Biochemist: A lysine stands out among the glycines of one helix in our target, a Rap1a/Tai family immunity protein from Pseudomonas.

The target sequence is: MKLTSVLFAAALVLMSNTALGNGNELIGQCQAAVKALDGSQANASAFGAGFCMGKVTGVMDMISIFSGRFEKDYRVCMPTPGIQYGQGVRIVAKFLADNPTSLHLQDTILIHMALRRAFPCE

The starting minibinder, of 83 residues, is: MKLTEEELKKIAKYYFAFAFAAFRDNPEMAKAYAEGATDSFRKMLRAAGLTDVDPEELRKYVLELLERMSPEELKEFLREVFQ

Computed backbone of the complex, before any changes:
């Protein structure tokens, strides 16, 4: 394979990576997660449900651990004593369903937007 | 800077708690959970400009806990989070 062909193929792979982390994938993953939380696991994608739960949990943990170190526009004011992770998943799933015009955005950004909308700071 | 031990324990508690309670016979889901949480940490740290924290250390820590926890420890851990 010629050097120019390898560089072109590598560039195409790098460009395609951004499509694998947006709301179009996340909405299906979080729908599977909600089904799992409701006890309907027989028809839910195990990988998709786990992936959504982990991503939402990860954002919630970052908010809990590091909120004071984030810029003002990224801060989320979670209720005291906090919310269950399952509630966070349901909030995100509803936000994605209600906001189809935003599904092209990065998945982590959408999760953060959903939580910030649900629990804004004054 | 490095995450504190308390912060690591909090994250480990949450990485495993939900997946095992919901899918106790499903290691694929537990792994997907850990991968999703690590991906979120990496993206959030980048977006917030916290570039000196390594989320792959968190992922490795969580996966090692899965290998070491007894069924009783996992049940207790998951009960705290899923409630």
């Amino acid at each position: 394979m010629k050097l120019t062909s390898v560089l072109f193929a590598a560039a195409l792979v790098l460009m395609s990576n951004t499509a694998l982390g947006n709301g179009n994938e996340l909405i299906g993953q979080c729908q599977a997660a909600v089904k799992a939380l409701d006890g309907s696991q027989a028809n839910a994608s195990a990988f998709g449900a786990g992936f959504c739960m982990g991503k939402v949990t990860g954002v919630m943990d970052m908010i809990s651990i590091f909120s004071g170190r984030f810029e003002k526009d990224y801060r989320v004011c979670m209720p005291t004593p906090g919310i269950q992770y399952g509630q966070g998943v349901r909030i995100v799933a509803k936000f994605l369903a209600d906001n189809p015009t935003s599904l092209h955005l990065q998945d982590t950004i959408l999760i953060h937007m959903a939580l910030r909308r649900a629990f804004p700071c004054e | 800077m490095k995450l504190t031990e308390e912060e690591l324990k909090k994250i480990a508690k949450y990485y495993f708690a939900f997946a095992f309670a919901a899918f106790r016979d499903n290691p694929e889901m537990a792994k997907a959970y850990a991968e999703g949480a690590t991906d979120s940490f990496r993206k959030m740290l980048r977006a917030a400009g916290l570039t000196d924290v390594d989320p792959e250390e968190l992922r490795k820590y969580v996966l090692e806990l899965l290998e070491r926890m007894s069924p009783e420890e996992l049940k207790e851990f998951l009960r705290e989070v899923f409630q």

How do they meet?

Structural biologist: Every structure and binding outcome here is computed, not measured. The binder's second helix lies across target Gly50, Gly54 and Gly58, with binder Asp39 pairing with that lysine, Lys55. One end meets target Phe47 and Phe51, the other a hydrophobic patch around Met62, Phe66 and Phe70. Each mutant is made from the best design so far, compared with it, and carried forward only if better.

Biochemist: How do histidine in place of binder Phe23 and tyrosine in place of Glu28 affect the bound state?

Structural biologist: It is predicted to be destabilised. Originally, Phe23 grazes target Met53 and Glu28 rests against target Phe47. The mutant cannot be placed reliably, so its contacts offer no explanation.

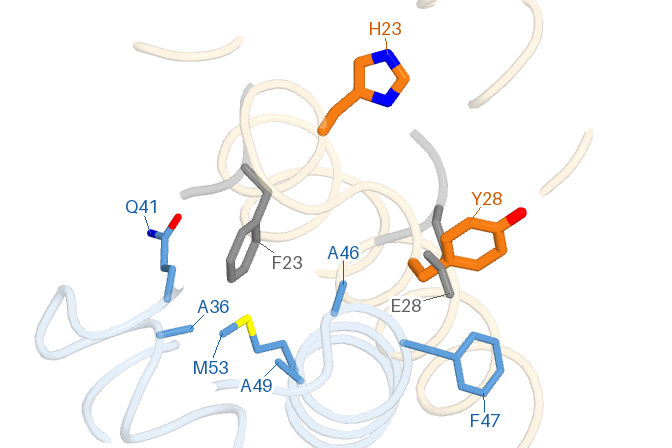
Tyrosine in place of Glu28 and histidine in place of Phe23 near target Phe47 and Met53, with old side chains gray, new ones orange and target residues blue. Here and below, any dashes link polar atoms that lie close in one sampled model; the discussion ignores those that don't recur across predictions.

Biochemist: With isoleucine in place of Glu35 and lysine in place of Met44, is binding stronger or weaker?

Structural biologist: Weaker, by prediction. Glu35 only skims the target, but Met44 nestles among target Val59, Met62, Phe70 and Thr108. The new contacts are uncertain, though burying a charge in that largely nonpolar pocket is probably costly.

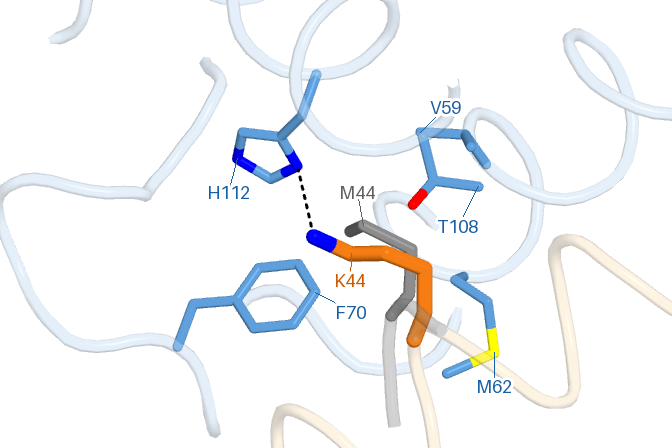
Lysine in place of Met44, with target Val59, Met62 and Phe70.

Biochemist: Is binding better with leucine in place of Ala32 and glutamate in place of Leu45?

Structural biologist: No, it is modelled as worse, with no dependable arrangement. Ala32 fits against target Phe47, Gly50 and Phe51, and Leu45 against Met62. Crowding at the first site or charge at the second could be responsible.

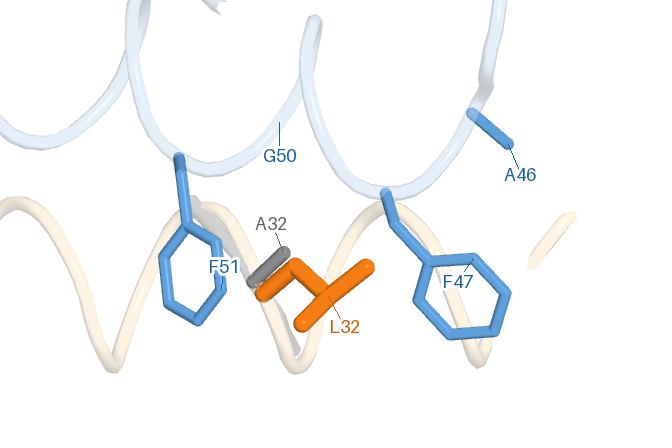
Leucine in place of Ala32, with target Phe47, Gly50 and Phe51.

Biochemist: What happens to the complex with histidine in place of Phe23, alanine in place of Asp39 and glycine in place of Ser40?

Structural biologist: Its predicted stability falls sharply. The side chains that form a salt bridge with target Lys55 and a hydrogen bond to its backbone are both gone. That may matter, but the geometry is unresolved and no substitution is isolated.

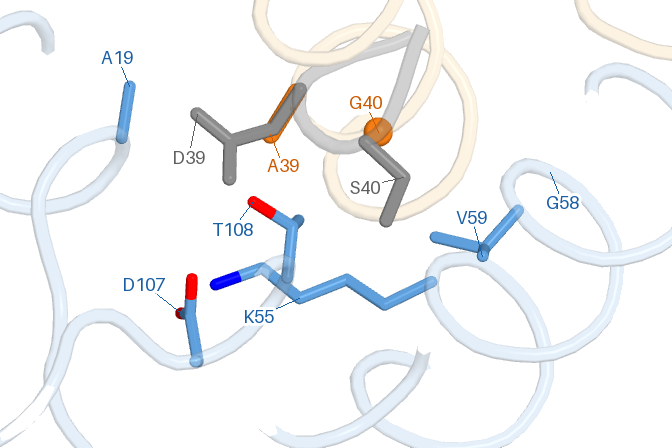
Glycine in place of Ser40 and alanine in place of Asp39, near target Lys55.

Biochemist: Stronger or weaker with glutamine in place of Met1, arginine in place of Met29 and methionine in place of Leu45?

Structural biologist: Weaker binding is expected. Met1 has no consistent partner, while Met29 touches target Ala46 and Leu45 target Met62. Arginine may suit a nonpolar contact poorly, though its position is unclear.

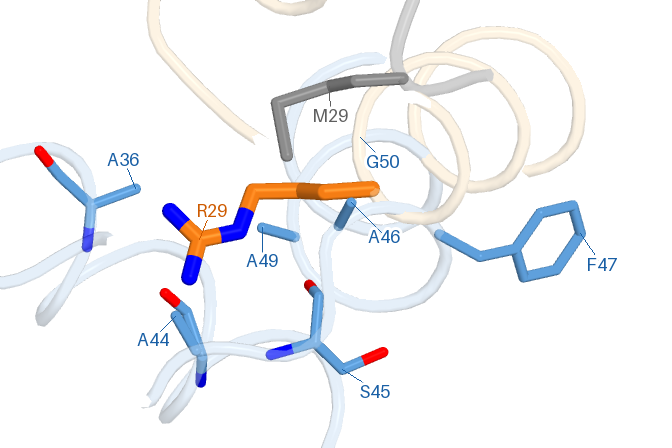
Arginine in place of Met29, near target Ala46 and Phe47.

Biochemist: Do serine in place of Gly36 and proline in place of Asp39 improve binding?

Structural biologist: No, it is computed to be far worse, without a credible fit. Gly36 lightly touches target Phe51, Gly54 and Lys55, perhaps leaving little room for serine. Proline removes the salt bridge and probably distorts the helix.

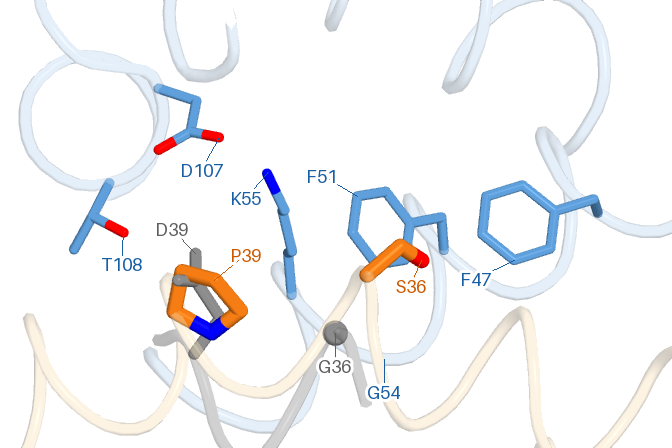
Serine in place of Gly36 and proline in place of Asp39, near target Gly54 and Lys55.

Biochemist: How does the bound state respond to phenylalanine in place of Glu7, leucine in place of Lys10 and valine in place of Gly36?

Structural biologist: It is greatly destabilised in the prediction. Glu7 has no regular contact, and Lys10 just brushes target Ile65. Branched valine might wedge the helices apart, although no trustworthy structure shows this.

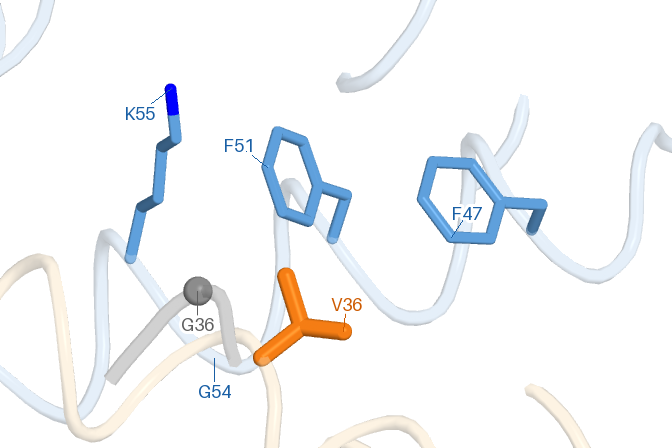
Valine in place of Gly36, with target Phe51, Gly54 and Lys55.

Biochemist: Which way does binding go with glycine in place of Tyr14, phenylalanine in place of Met29 and glutamine in place of Ala32?

Structural biologist: It is predicted to be much weaker, with the placement in doubt. Glycine removes the ring resting on target Asp61, while the larger residues may crowd the surface around target Ala46 and Phe47.

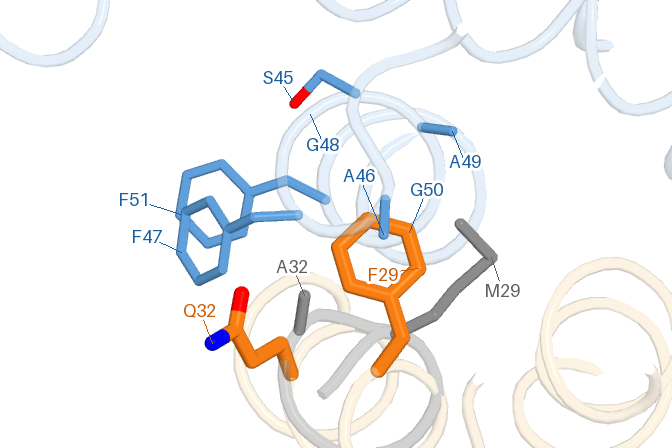
Glutamine in place of Ala32 and phenylalanine in place of Met29, near target Ala46 and Phe47.

Biochemist: Any better with isoleucine in place of Met29, glutamate in place of Ala32 and proline in place of Asp39?

Structural biologist: Far worse, as modelled. New contacts cannot be assigned, but glutamate would bring charge to alanine's spot against target Phe47 and Phe51, and proline cannot donate a helical hydrogen bond.

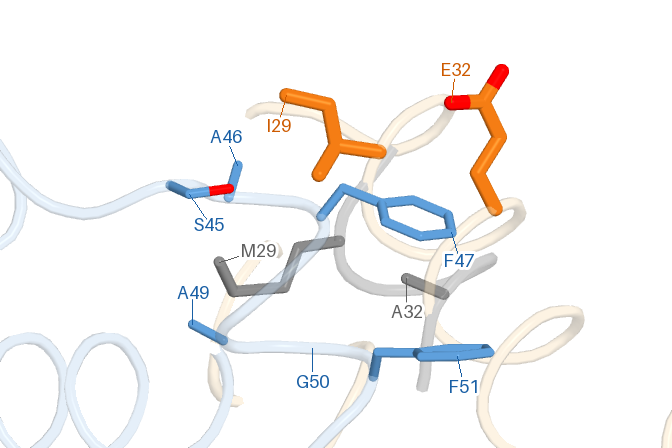
Glutamate in place of Ala32 and isoleucine in place of Met29, near target Ala46, Phe47 and Phe51.

Biochemist: What is the impact of serine in place of Tyr14 and valine in place of both Ala32 and Leu45?

Structural biologist: The computed complex is destabilised, its arrangement uncertain. Shorter side chains at 14 and 45 may lose touch with target Asp61 and Met62, while Val32 adds bulk beside target Gly50.

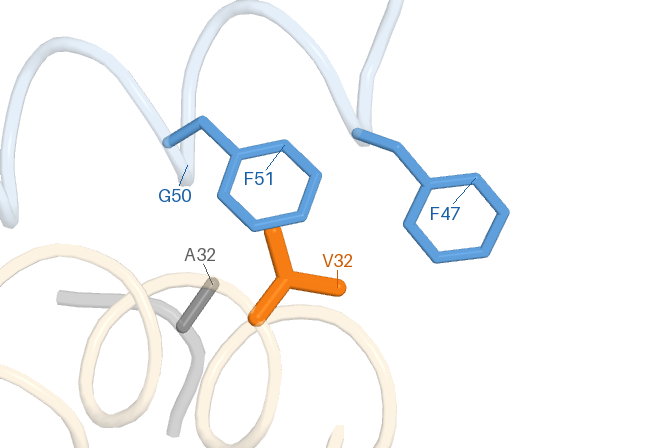
Valine in place of Ala32, with target Phe47, Gly50 and Phe51.

Biochemist: Tryptophan in place of Glu7 and valine in place of Phe23: stronger or weaker?

Structural biologist: Weaker, the prediction says. Neither original residue makes much contact, and the mutant has no settled position, so the contacts leave this unexplained.

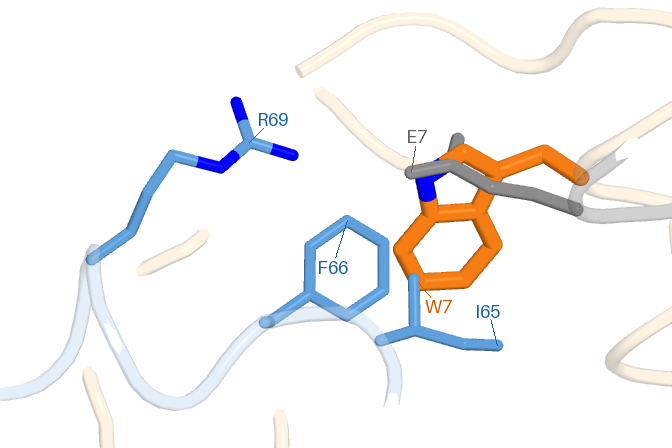
Tryptophan in place of Glu7, with target Ile65, Phe66 and Arg69.

Biochemist: Does binding benefit from leucine in place of Phe23 and glycine in place of Gln83?

Structural biologist: No, expected binding is worse. Phe23 skims target Met53, and Gln83 has a backbone hydrogen bond to target Gln84. Glycine could keep such a bond, so without a reliable structure the cause remains open.

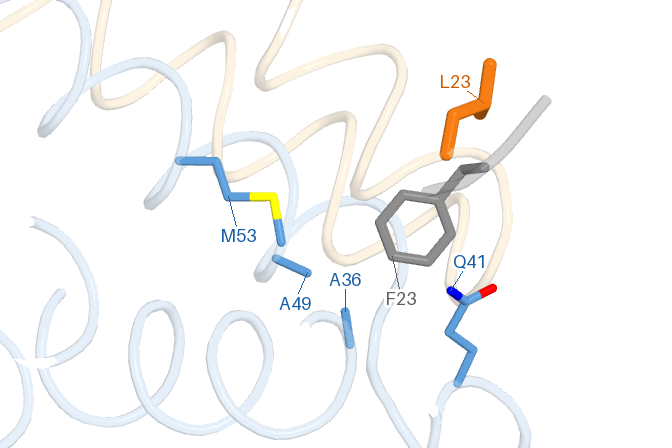
Leucine in place of Phe23, near target Ala49 and Met53.

Biochemist: How does the complex fare with asparagine in place of both Lys10 and Ser40, and glutamine in place of Leu45?

Structural biologist: It is modelled as less stable, with no clear fit. Ser40 sits against target Lys55 and Gly58, where asparagine may be too large, and glutamine brings a polar group toward target Met62.

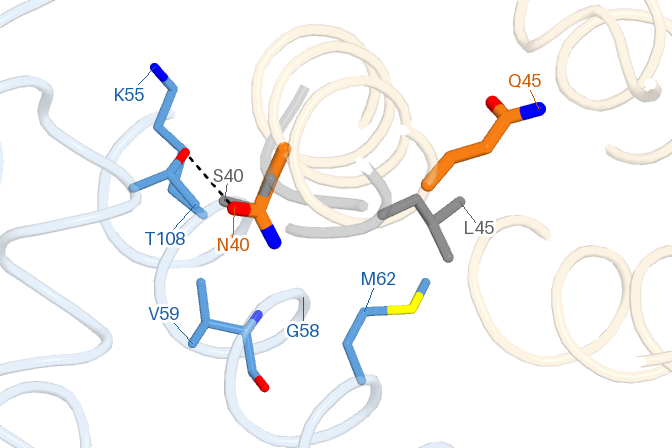
Asparagine in place of Ser40 and glutamine in place of Leu45, near target Gly58 and Met62.

Biochemist: Is binding stronger or weaker with aspartate in place of Asn26 and asparagine in place of Asp39?

Structural biologist: Predicted to be weaker. Asn26 hardly reaches target Ala46, whereas Asp39 pairs with target Lys55. The new geometry is doubtful, but losing that salt bridge plausibly outweighs easing repulsion from target Asp107.

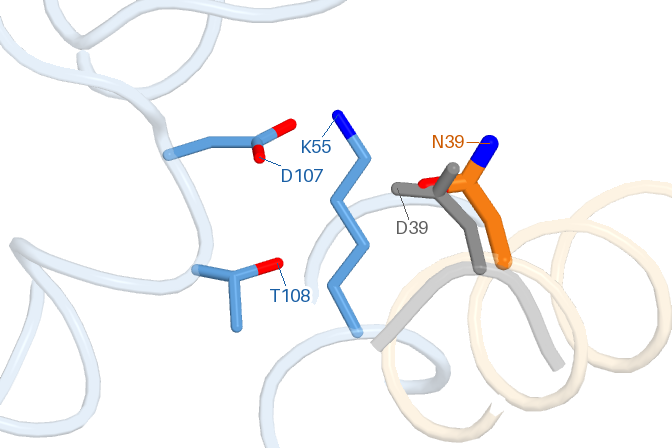
Asparagine in place of Asp39, with target Lys55 and Asp107.

Biochemist: Is it better with valine in place of Ala22, leucine in place of Phe23 and asparagine in place of Gln83?

Structural biologist: No, computed binding is worse, so the starting design stays. Ala22 has no lasting contact, and the mutant's contacts are unresolved. Every mutant replacing Phe23 fares worse despite its slight contact with target Met53, but each carries other substitutions.

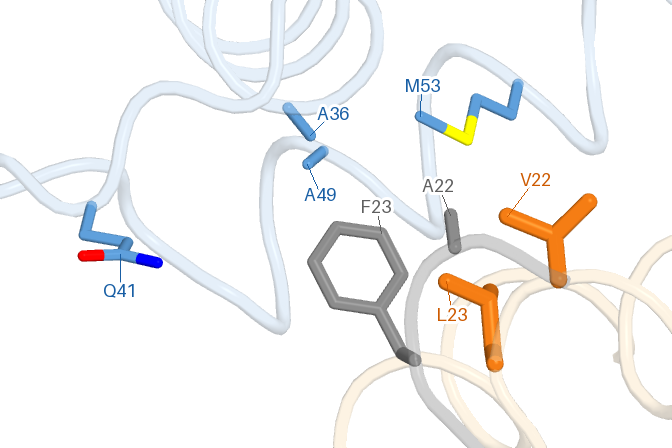
Leucine in place of Phe23 and valine in place of Ala22, near target Met53.

Biochemist: How would you characterise the bound state with glycine in place of both Ala32 and Ser40?

Structural biologist: Greatly stabilised, by prediction, and both substitutions are carried forward. The glycines touch the target only lightly, and serine's hydrogen bond is gone, but the binder shifts. Its Lys31 and Glu35 now lean on target Phe47, and Gly36 gains a backbone hydrogen bond with target Lys55, while Lys43 leaves target Gln106. Removing side chains probably lets the helices settle closer. Gly40 also appears in a much weaker mutant, so context matters, and neither glycine earns sole credit.

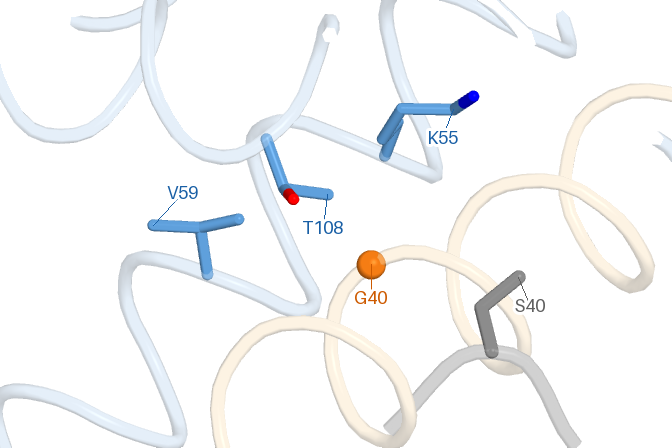
Glycine in place of Ser40, with target Lys55, Val59 and Thr108.

Biochemist: Stronger or weaker with leucine in place of Ala48 and valine in place of Leu50?

Structural biologist: Stronger, as modelled, and both are kept. Ala48 touches only target Phe70, whereas leucine reaches Phe66 too. Val50 retains target Phe66 but gives up Arg69. Fuller coverage of the two aromatic rings is a plausible reason.

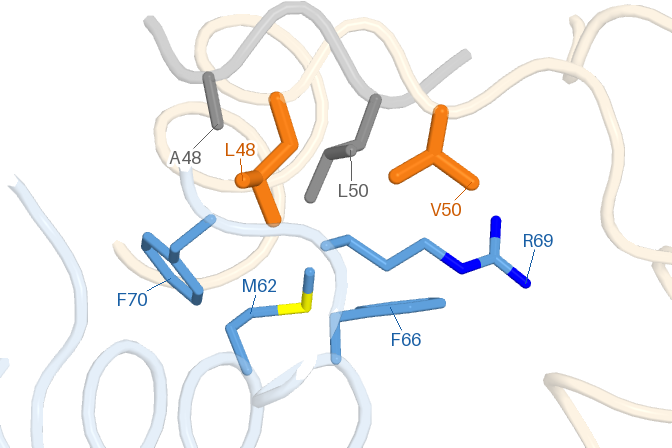
Valine in place of Leu50 and leucine in place of Ala48, with target Phe66, Arg69 and Phe70.

Biochemist: Is binding better with tyrosine in place of Phe18, alanine in place of Leu45 and isoleucine in place of Ala47?

Structural biologist: Better, yes, in the prediction, making this the best design so far. Neither residue at 18 has a consistent partner. Leu45 rests on target Met62 and Phe66, whereas alanine merely grazes Met62, and Ile47 newly brushes target Gln106, Thr108 and Ile109. Binder Val50 picks up target Arg69, while Tyr33 loses its hydrogen bond to target Thr57. These mixed changes do not clearly explain the gain.

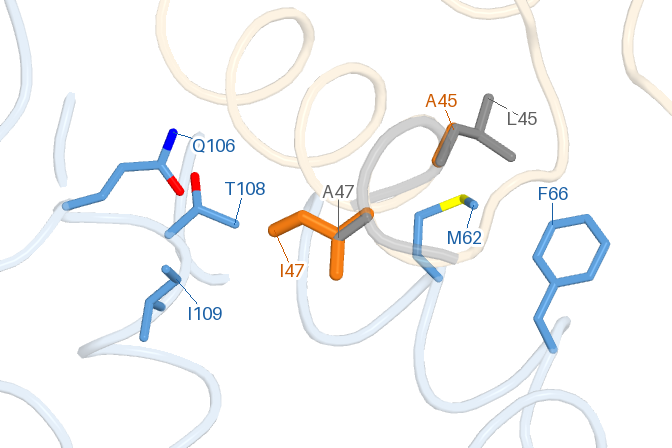
Alanine in place of Leu45 and isoleucine in place of Ala47, with target Met62, Thr108 and Ile109.

Biochemist: What do isoleucine in place of Glu35, leucine in place of Thr38 and glycine in place of Gln83 do to the bound state?

Structural biologist: They are predicted to stabilise it, and all are kept. Ile35 stays on target Phe47 but loses glutamate's contact with Phe51; positions 38 and 83 have no persistent contact before or after. Binder Tyr33 regains its bond to target Thr57, and Phe41 gains target Asp61 and Ile65. Meanwhile, binder Phe23 leaves target Met53, and Gly32 and Gly36 lose backbone hydrogen bonds to the target. The benefit may be indirect, and Ile35 and Gly83 each occur in weaker mutants too.

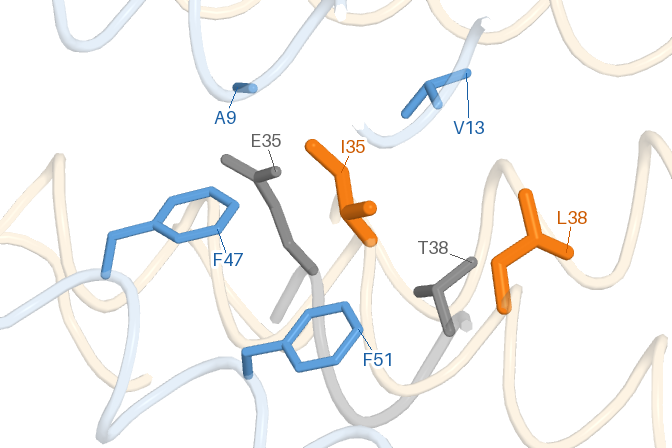
Isoleucine in place of Glu35 and leucine in place of Thr38, with target Val13, Phe47 and Phe51.

Biochemist: Which design is best overall?

Structural biologist: That one, with a confidently modelled interface and far better predicted binding than the start. Its sequence is: MKLTEEELKKIAKYYFAYAFAAFRDNPEMAKGYAIGALDGFRKMARILGVTDVDPEELRKYVLELLERMSPEELKEFLREVFG

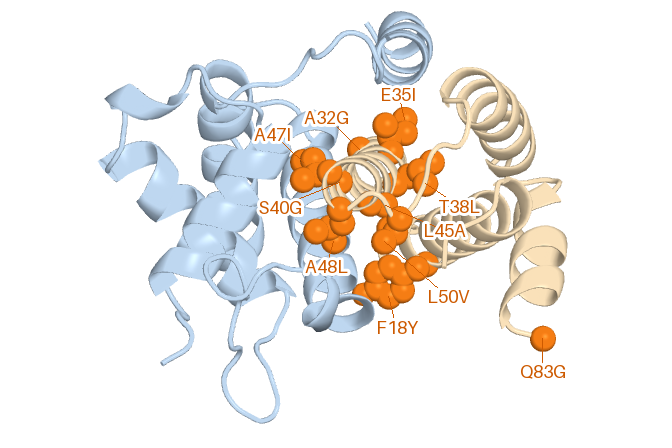
The whole final complex, target pale blue and binder pale orange, with side chains that differ from the start as orange spheres.

Biochemist: So what does this target want from a binder?

Structural biologist: The predictions favour a helix with a flat face, here glycines at 32, 36 and 40, against the target's glycine-rich helix. Larger residues flank it: aromatic Tyr33 covers target Met53 and Gly54 and hydrogen bonds to Thr57, Phe41 lies against target Met62 and Ile65, and Lys31 and Ile35 meet target Phe47. Nonpolar Met44, Leu48 and Val50 cover the target's Met62, Phe66 and Phe70 patch, with alanine sufficient at 45, and acidic Asp39 pairs with target Lys55.

Because the substitutions come in groups, individual preferences remain inferences. Still, the predictions argue against bulk at 32, 36 or 40, proline or loss of charge at 39, charged or polar residues at 44 and 45, and replacing Phe23.